Student: What are the two sequences?

Tutor: The target is a glycerophosphodiester phosphodiesterase family protein from Staphylococcaceae, possibly just one domain: MHKLNEDIPLIHLINDKDVEKLNDKELERLSKFTYGLGFNKDVINEELVEKIHKHKLKVHVFTLNNEQEIKEMKDINVDGAFNNNP

The binder starts as this nanobody: DVQLVESGGGLVQAGGSLRVSCAASGRTYSSYNRGWFRQAPGKEREFVAAIRLRRGITYYADSVKGRFTISRDSAKNTVYLQMNSLKPEDTAVYYCAANYAFIRSYLQNPEKMKYWGQGTQVTVSS

Folding the sequences together gives this model.
């Protein structure tokens, strides 16, 4: 590890319409060049998080409006939960 | 995408029971969360019950809690609403709905649901 910018993980944002395209082959391909995937809270659920984690990718979720939503994301093991878009 | 077909509606006496079903089909995720909503004539569509399919966590409107039970049969990709101790105010068209999202406030809000069935009429006579 070295430069500060190189320590910042790359999060690849997934358009809502592309979520259904995230099969095992696509996730394995993404894992080759990104640290994690970013999703709108509208399209994330437990099964999707588990599937992504199976490929050693992190899951970030945007945009959370309140404490209850944060707790719900933590409950399903989301790795990053943010109150604004990245 | 997801297609939803409700069945099991009908006419029942007050105090009786009825079970409605929602069968889902399509290419998409078996983990789509399901909700039941209802709409009486002249009223807005209102939340009845929801289930997070992956974990089996359920939510109910206060007006039906203790009387209605939502359940699932994952092998048939079907969700049920068992309605007991029915009252005339339960008379409505019952709609099945589905969403990717698992957030409780979304599952309780008809404007947040992505897919809807055509509805099944439940009529409770006094």
């Amino acid at each position: 590890m070295h430069k500060l910018n190189e320590d910042i993980p790359l999060i690849h944002l997934i358009n809502d319409k592309d979520v259904e395209k995230l099969n095992d082959k696509e996730l394995e391909r993404l894992s080759k060049f990104t640290y994690g995937l970013g999703f709108n809270k509208d399209v994330i659920n437990e099964e999707l998080v588990e599937k992504i984690h199976k490929h050693k990718l992190k899951v970030h979720v945007f945009t959370l409006n309140n404490e209850q939503e944060i707790k719900e994301m933590k409950d399903i093991n989301v790795d990053g939960a943010f109150n604004n878009n990245p | 995408d997801v297609q939803l077909v409700e069945s099991g509606g009908g006419l029942v006496q007050a105090g009786g029971s009825l079970r409605v079903s929602c069968a889902a089909s399509g290419r998409t995720y078996s983990s789509y969360n399901r909700g039941w909503f209802r709409q009486a004539p002249g009223k807005e569509r209102e939340f009845v019950a929801a289930i997070r399919l992956r974990r089996g966590i359920t939510y109910y409107a206060d007006s039906v809690k203790g009387r209605f039970t939502i359940s699932r049969d994952s092998a048939k990709n079907t969700v049920y609403l068992q309605m007991n101790s029915l009252k005339p105010e339960d008379t409505a068209v019952y709609y099945c709905a589905a969403n990717y999202a698992f957030i409780r406030s979304y599952l309780q809000n008809p404007e947040k649901m992505k897919y809807w069935g055509q509805g099944t009429q439940v009529t409770v006579s006094s």

Student: And the site?

Tutor: It spans the target's loop residues K41, D42, V43, I44 and N45, and helical residues E20, E46, E47, E69, E72, M73, D75 and I76: a largely acidic surface with some hydrophobic side chains. Numbering is sequential along each chain, including the nanobody. All structures and binding outcomes here are computed, not measured. Each step mutates the parent, the best binder so far.

Student: What does N99D do in CDR3?

Tutor: The starting binder has no reliable placement, so N99 has no known partner. The mutant underperforms in silico and is dropped. Its placement is also uncertain, leaving no contacts to explain why.

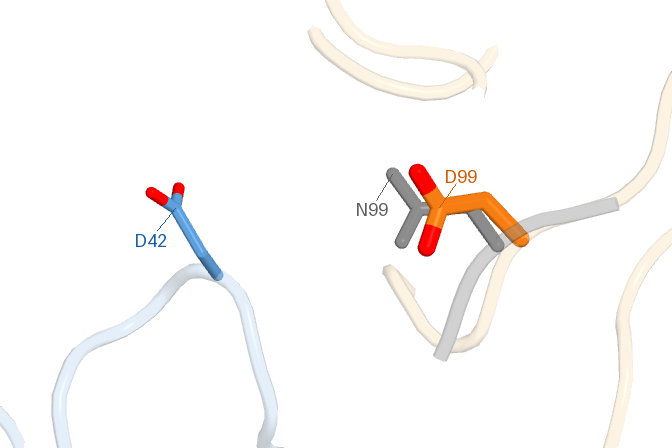
N99D near target D42, with the old side chain gray, the new one orange and target residues blue. These views use one predicted model apiece and draw its polar contacts as dashes; a bond that most other predictions lack is treated as absent in the text.

Student: How about Y32R+I103V, in CDR1 and CDR3?

Tutor: Neither original residue has dependable contacts. Predicted binding is reduced, and the parent stays. The pose is still unresolved, and neither mutation can be singled out.

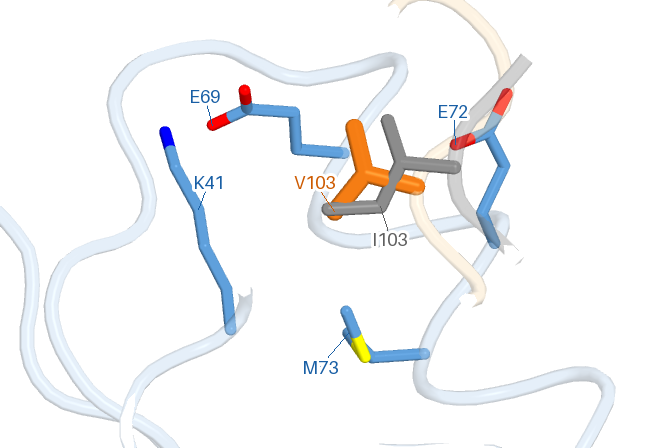
I103V with target K41, E69, E72 and M73.

Student: And Y29I in CDR1?

Tutor: Y29's contacts are likewise unknown. Predicted binding is essentially unchanged, with no trustworthy pose, so tyrosine remains.

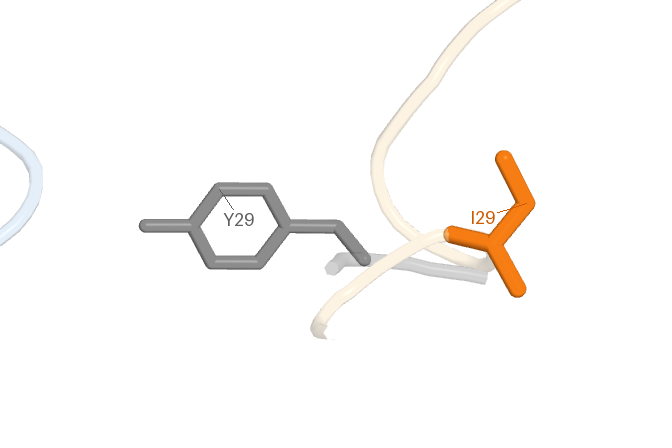
Y29I, with the old binder laid onto the new pose and no target residue close enough to draw.

Student: What about I103E+R104N in CDR3?

Tutor: Neither residue has an established partner. By the model, this variant is less likely to bind, and it is discarded. A more negative loop might suit an acidic site poorly, but no reliable pose supports that guess.

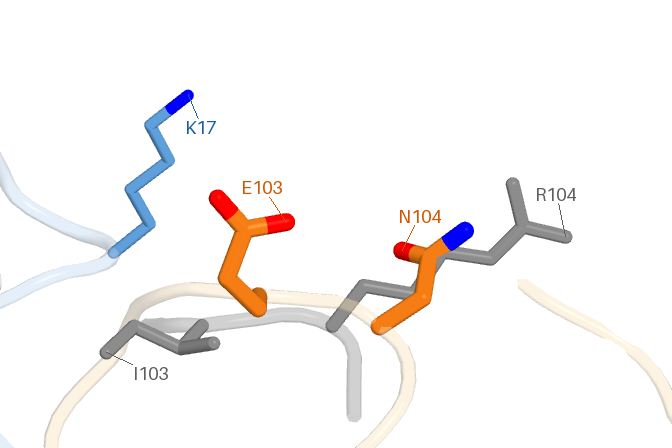
I103E+R104N near target K17, with the old binder laid onto the new pose.

Student: What happens with A101S, in the same loop?

Tutor: A101 has no assignable contacts either. The mutant outperforms the start in silico and becomes the parent. A credible pose appears, with S101 just grazing target D42. Serine's small polar side chain may suit this loop, though so light a contact hardly explains the gain.

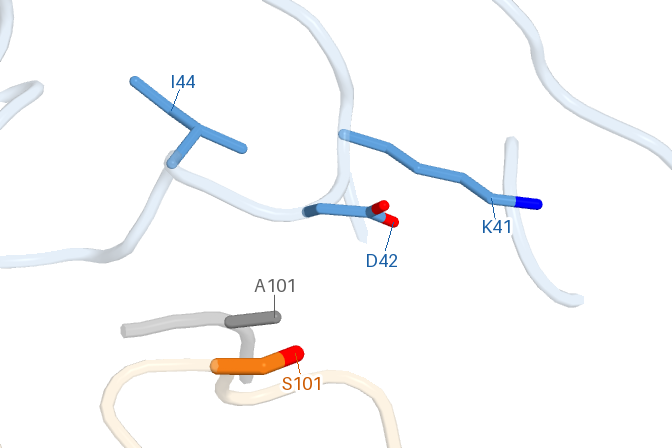
A101S with target K41, D42 and I44.

Student: What does R54H do in CDR2?

Tutor: R54 lies against target E46 and E47 and forms a salt bridge with target E50. Predicted binding holds about level, so arginine stays. H54 rests on E46 and E50 and hydrogen-bonds to E50, which may substitute for the salt bridge.

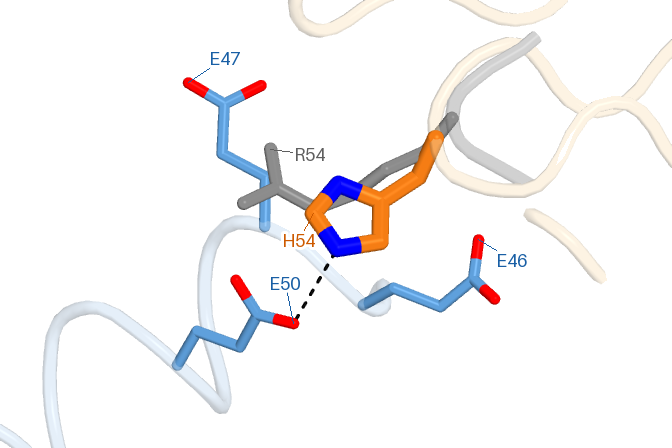
R54H with target E46, E47 and E50.

Student: And I103L+Y106S in CDR3?

Tutor: I103 sits against target K41 and M73, while Y106 lies on target D42 and hydrogen-bonds to it. The pair performs much like the parent in silico and is not kept. L103 also reaches target E72, while S106 keeps the hydrogen bond without the packing. Binder S101 settles against D42 and binder K112 forms a salt bridge with it, but binder S31 loses its backbone bond to target E47. Gains and losses may cancel.

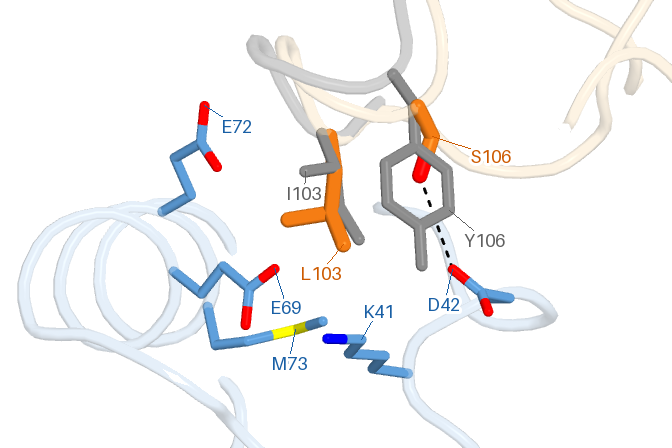
I103L+Y106S with target K41, D42, E69, E72 and M73.

Student: What about F102L?

Tutor: This CDR3 phenylalanine nestles among target I44, N45, E46, E72, M73 and I76. Predicted binding is sharply reduced, and the mutation is rejected. The pose becomes unreliable. Leucine is hydrophobic too, but probably cannot fill the space as a broad, flat ring does.

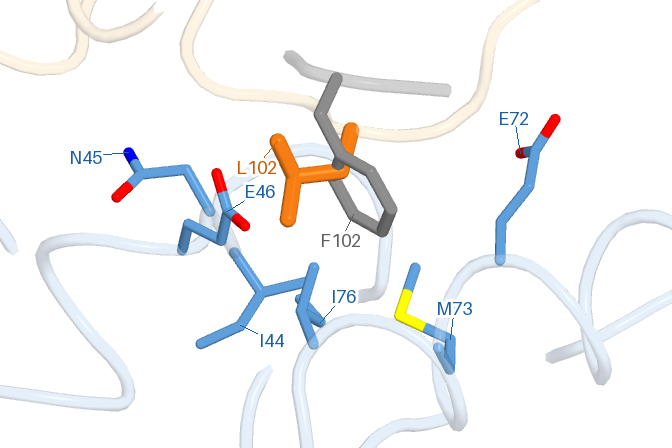
F102L with target I44, N45, E46, E72, M73 and I76.

Student: How does S31G+R52G fare?

Tutor: In CDR1, S31 touches target E47, and its backbone hydrogen-bonds to target N45 and E47. In CDR2, R52 forms a salt bridge with target E46. The variant is far less likely to bind, by the model, so the parent stands. No dependable pose survives. The lost salt bridge or glycine's flexibility could be responsible, but the mutations cannot be separated.

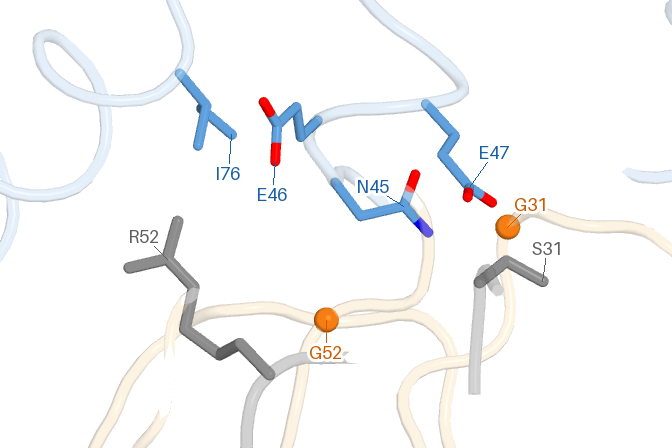
S31G+R52G with target N45, E46, E47 and I76.

Student: And Y100H in CDR3?

Tutor: Y100 leans on target V43 and N45, with its backbone hydrogen-bonded to N45. Predicted binding barely moves, and tyrosine stays. H100 keeps the V43 contact and backbone bond and adds a hydrogen bond to target D42's backbone. Binder S31 loses its backbone bonds to target N45 and E47, possibly offsetting that.

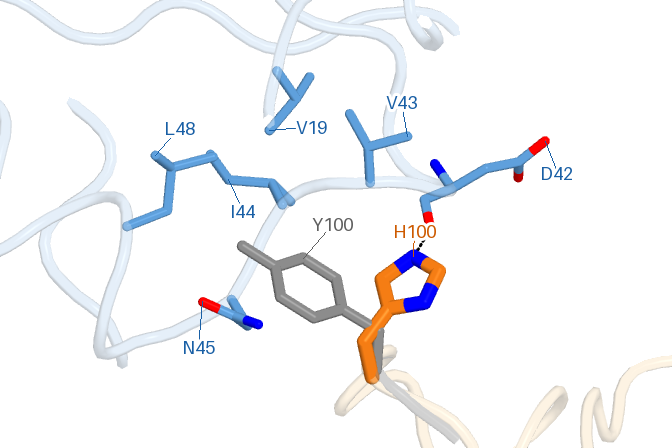
Y100H with target V19, D42, V43, I44, N45 and L48.

Student: What does F102Y do?

Tutor: It adds a hydroxyl to the ring lying among target I44, N45, E46, E72, M73 and I76. Predicted binding is improved, making this the parent. Y102 keeps much of that packing, reaches target D75 and forms a backbone-to-backbone hydrogen bond with I44. Binder R27 and S101 now bond to the backbones of target E20 and K41, respectively, and S101 rests on target D42. Binder S31 loses its backbone bond to N45, and binder R52 its salt bridge with E46. The hydroxyl has no evident bonding partner, so the gain may come from the ring seating differently.

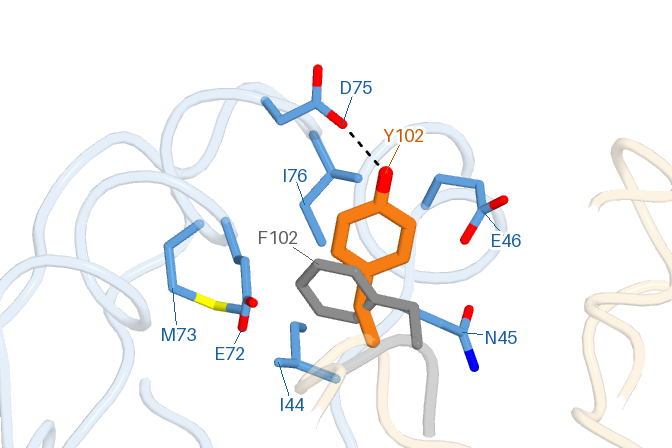
F102Y with target I44, N45, E46, E72, M73, D75 and I76.

Student: How about S31T+Y106S?

Tutor: S31 now hydrogen-bonds to target N45 and, through its backbone, to target E47. Y106 still covers and bonds to target D42. Predicted binding is roughly unchanged, and neither mutation is adopted. T31 makes no consistent contact, suggesting that S31's bonds are dispensable here. S106 keeps the hydrogen bond, and binder K112 moves against D42.

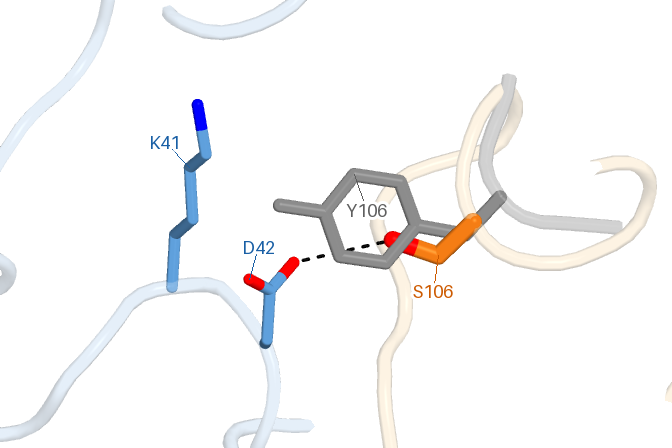
Y106S with target K41 and D42.

Student: And R27K in CDR1?

Tutor: R27 lies against target E20, forming a salt bridge and a hydrogen bond to its backbone. The mutant is about as likely to bind, by the model, so arginine remains. K27 keeps only the salt bridge, suggesting that positive charge is enough.

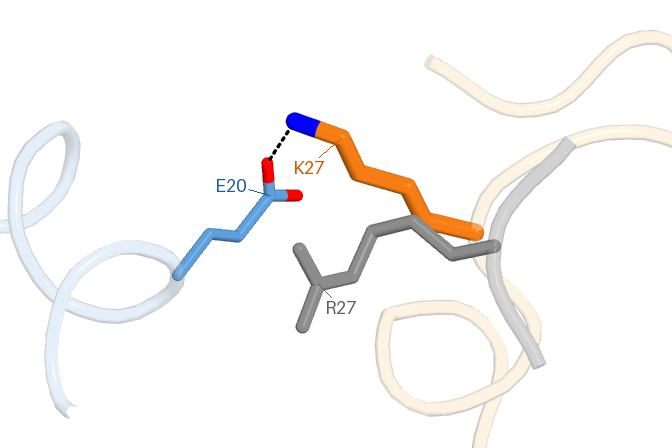
R27K with target E20.

Student: What does Y106S do alone?

Tutor: It removes the ring lying on target D42, whose hydroxyl bonds to that residue. The mutant underperforms in silico and is set aside. S106 still bonds to D42 and binder K112 moves against it, but binder R27 loses its bond to target E20's backbone. The ring's packing may help, although both paired variants tolerated serine, so its value seems to depend on context.

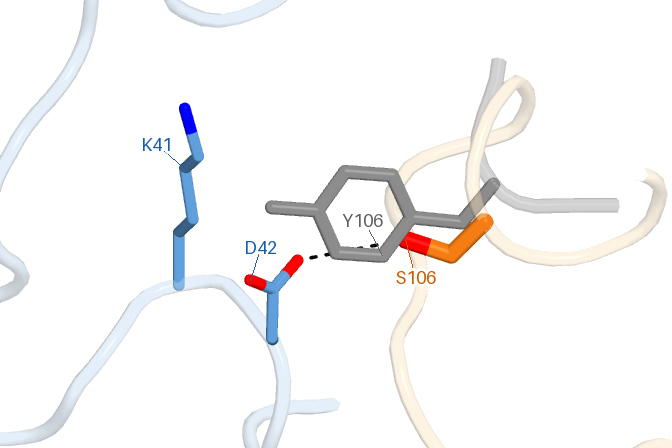
Y106S with target K41 and D42.

Student: What about Y100K?

Tutor: In this parent, Y100 touches target E20 and V43, hydrogen-bonds to E20, and bonds through its backbone to target N45. Predicted binding stays similar, and the parent is retained. K100 forms a salt bridge with E20, and binder D1 no longer sits near that like charge. Tyrosine, histidine and lysine all preserve the V43 contact and backbone bond, which may explain the tolerance.

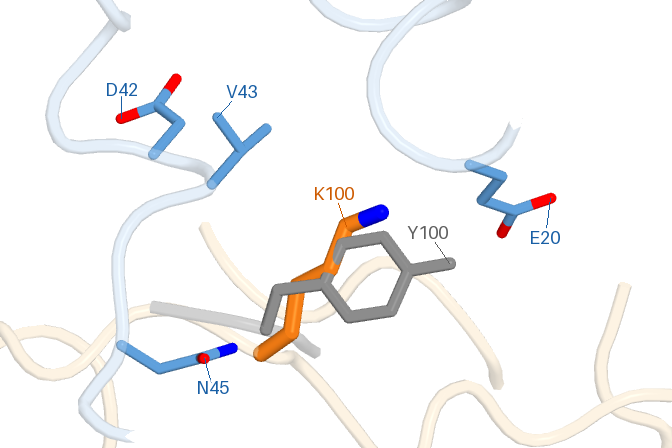
Y100K with target E20, D42, V43 and N45.

Student: And R104D?

Tutor: R104 hydrogen-bonds to target E72 through its backbone. By the model, the mutant is less likely to bind, so arginine stays. The bond persists, but D104 puts a negative charge beside E72, and repulsion is the likely cost.

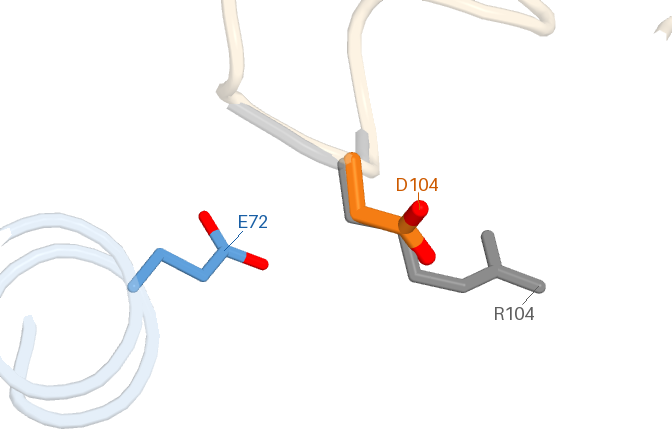
R104D with target E72.

Student: What happens with R104H+Y106D?

Tutor: R104's backbone holds target E72, and Y106 covers and bonds to target D42. The pair underperforms badly in silico and is dropped. Its pose is unreliable. Removing a positive charge and adding an acid beside D42 plausibly both hurt, but their shares are unknown.

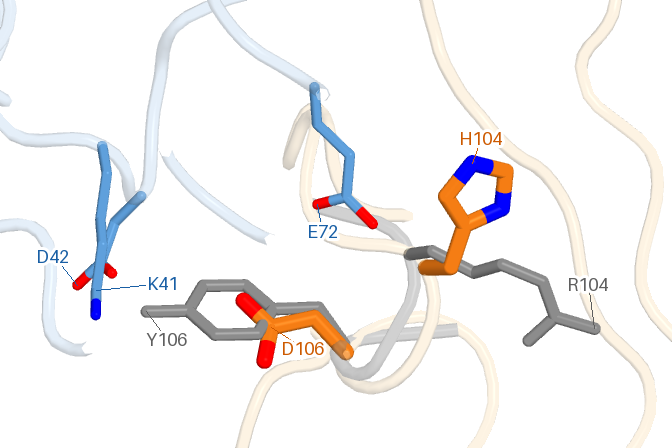
R104H+Y106D with target K41, D42 and E72, the variant laid onto the earlier design's pose.

Student: How does R54N+I103L fare?

Tutor: R54 touches target E46 and forms a salt bridge with target E50, while I103 rests on target K41, E69 and M73. Predicted binding is improved, and both mutations are kept. N54 hydrogen-bonds to E46 and to target E47, against which it also rests, and L103 adds contact with target E72. Binder D1 no longer crowds target E20, though binder R27 loses its bond to E20's backbone and binder Y102 leaves target D75. The new hydrogen bonds and broader packing may both help, but neither mutation is tested alone.

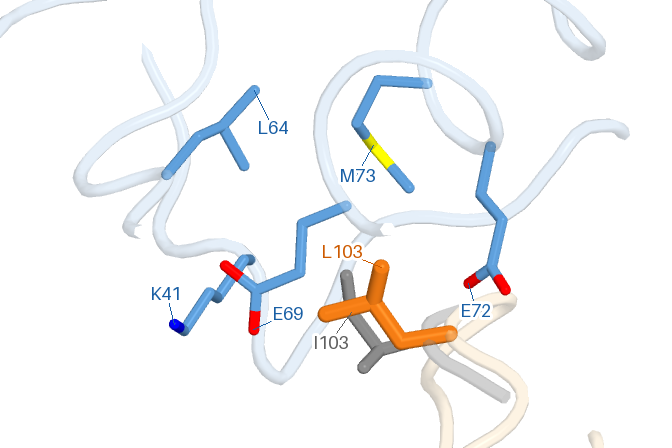
I103L with target K41, L64, E69, E72 and M73.

Student: Which design is best overall?

Tutor: That one, carrying R54N+A101S+F102Y+I103L. It far outperforms the start in silico, with a confidently predicted interface: DVQLVESGGGLVQAGGSLRVSCAASGRTYSSYNRGWFRQAPGKEREFVAAIRLNRGITYYADSVKGRFTISRDSAKNTVYLQMNSLKPEDTAVYYCAANYSYLRSYLQNPEKMKYWGQGTQVTVSS

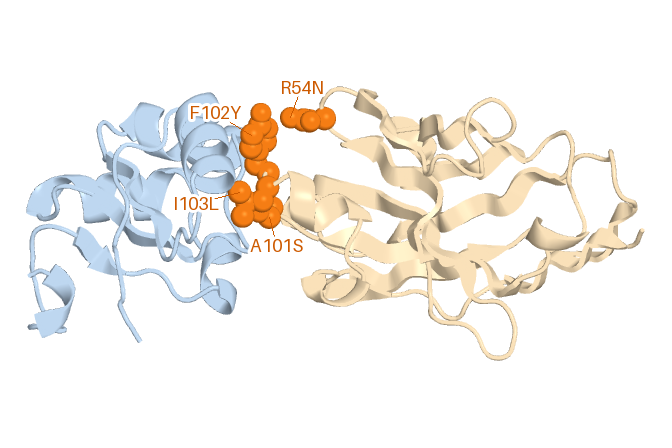
The final complex, with the target pale blue, the binder pale orange and side chains differing from the start as orange spheres.

Student: So what does this target want from a binder?

Tutor: The predictions favor an interface centered on CDR3. Binder position 102 wants an aromatic ring, preferably tyrosine, against target M73, I76 and their neighbors. Beside it, they favor serine at 101 by target K41 and D42, a hydrophobic residue such as leucine at 103 against target M73, and tyrosine at 106 on D42. Binder backbone bonds from 100, 102 and 104 hold target N45, I44 and E72, respectively, and the side chain at 100 can vary.

Around that core, the predictions suit a positive residue at binder 27 for target E20 and a hydrogen-bond donor at binder 54 for the nearby glutamates, with binder Y32 also bonding to target E46. They disfavor losing the ring at 102, putting glycines at 31 and 52 together, and adding acids to CDR3, most clearly at 104 beside target E72.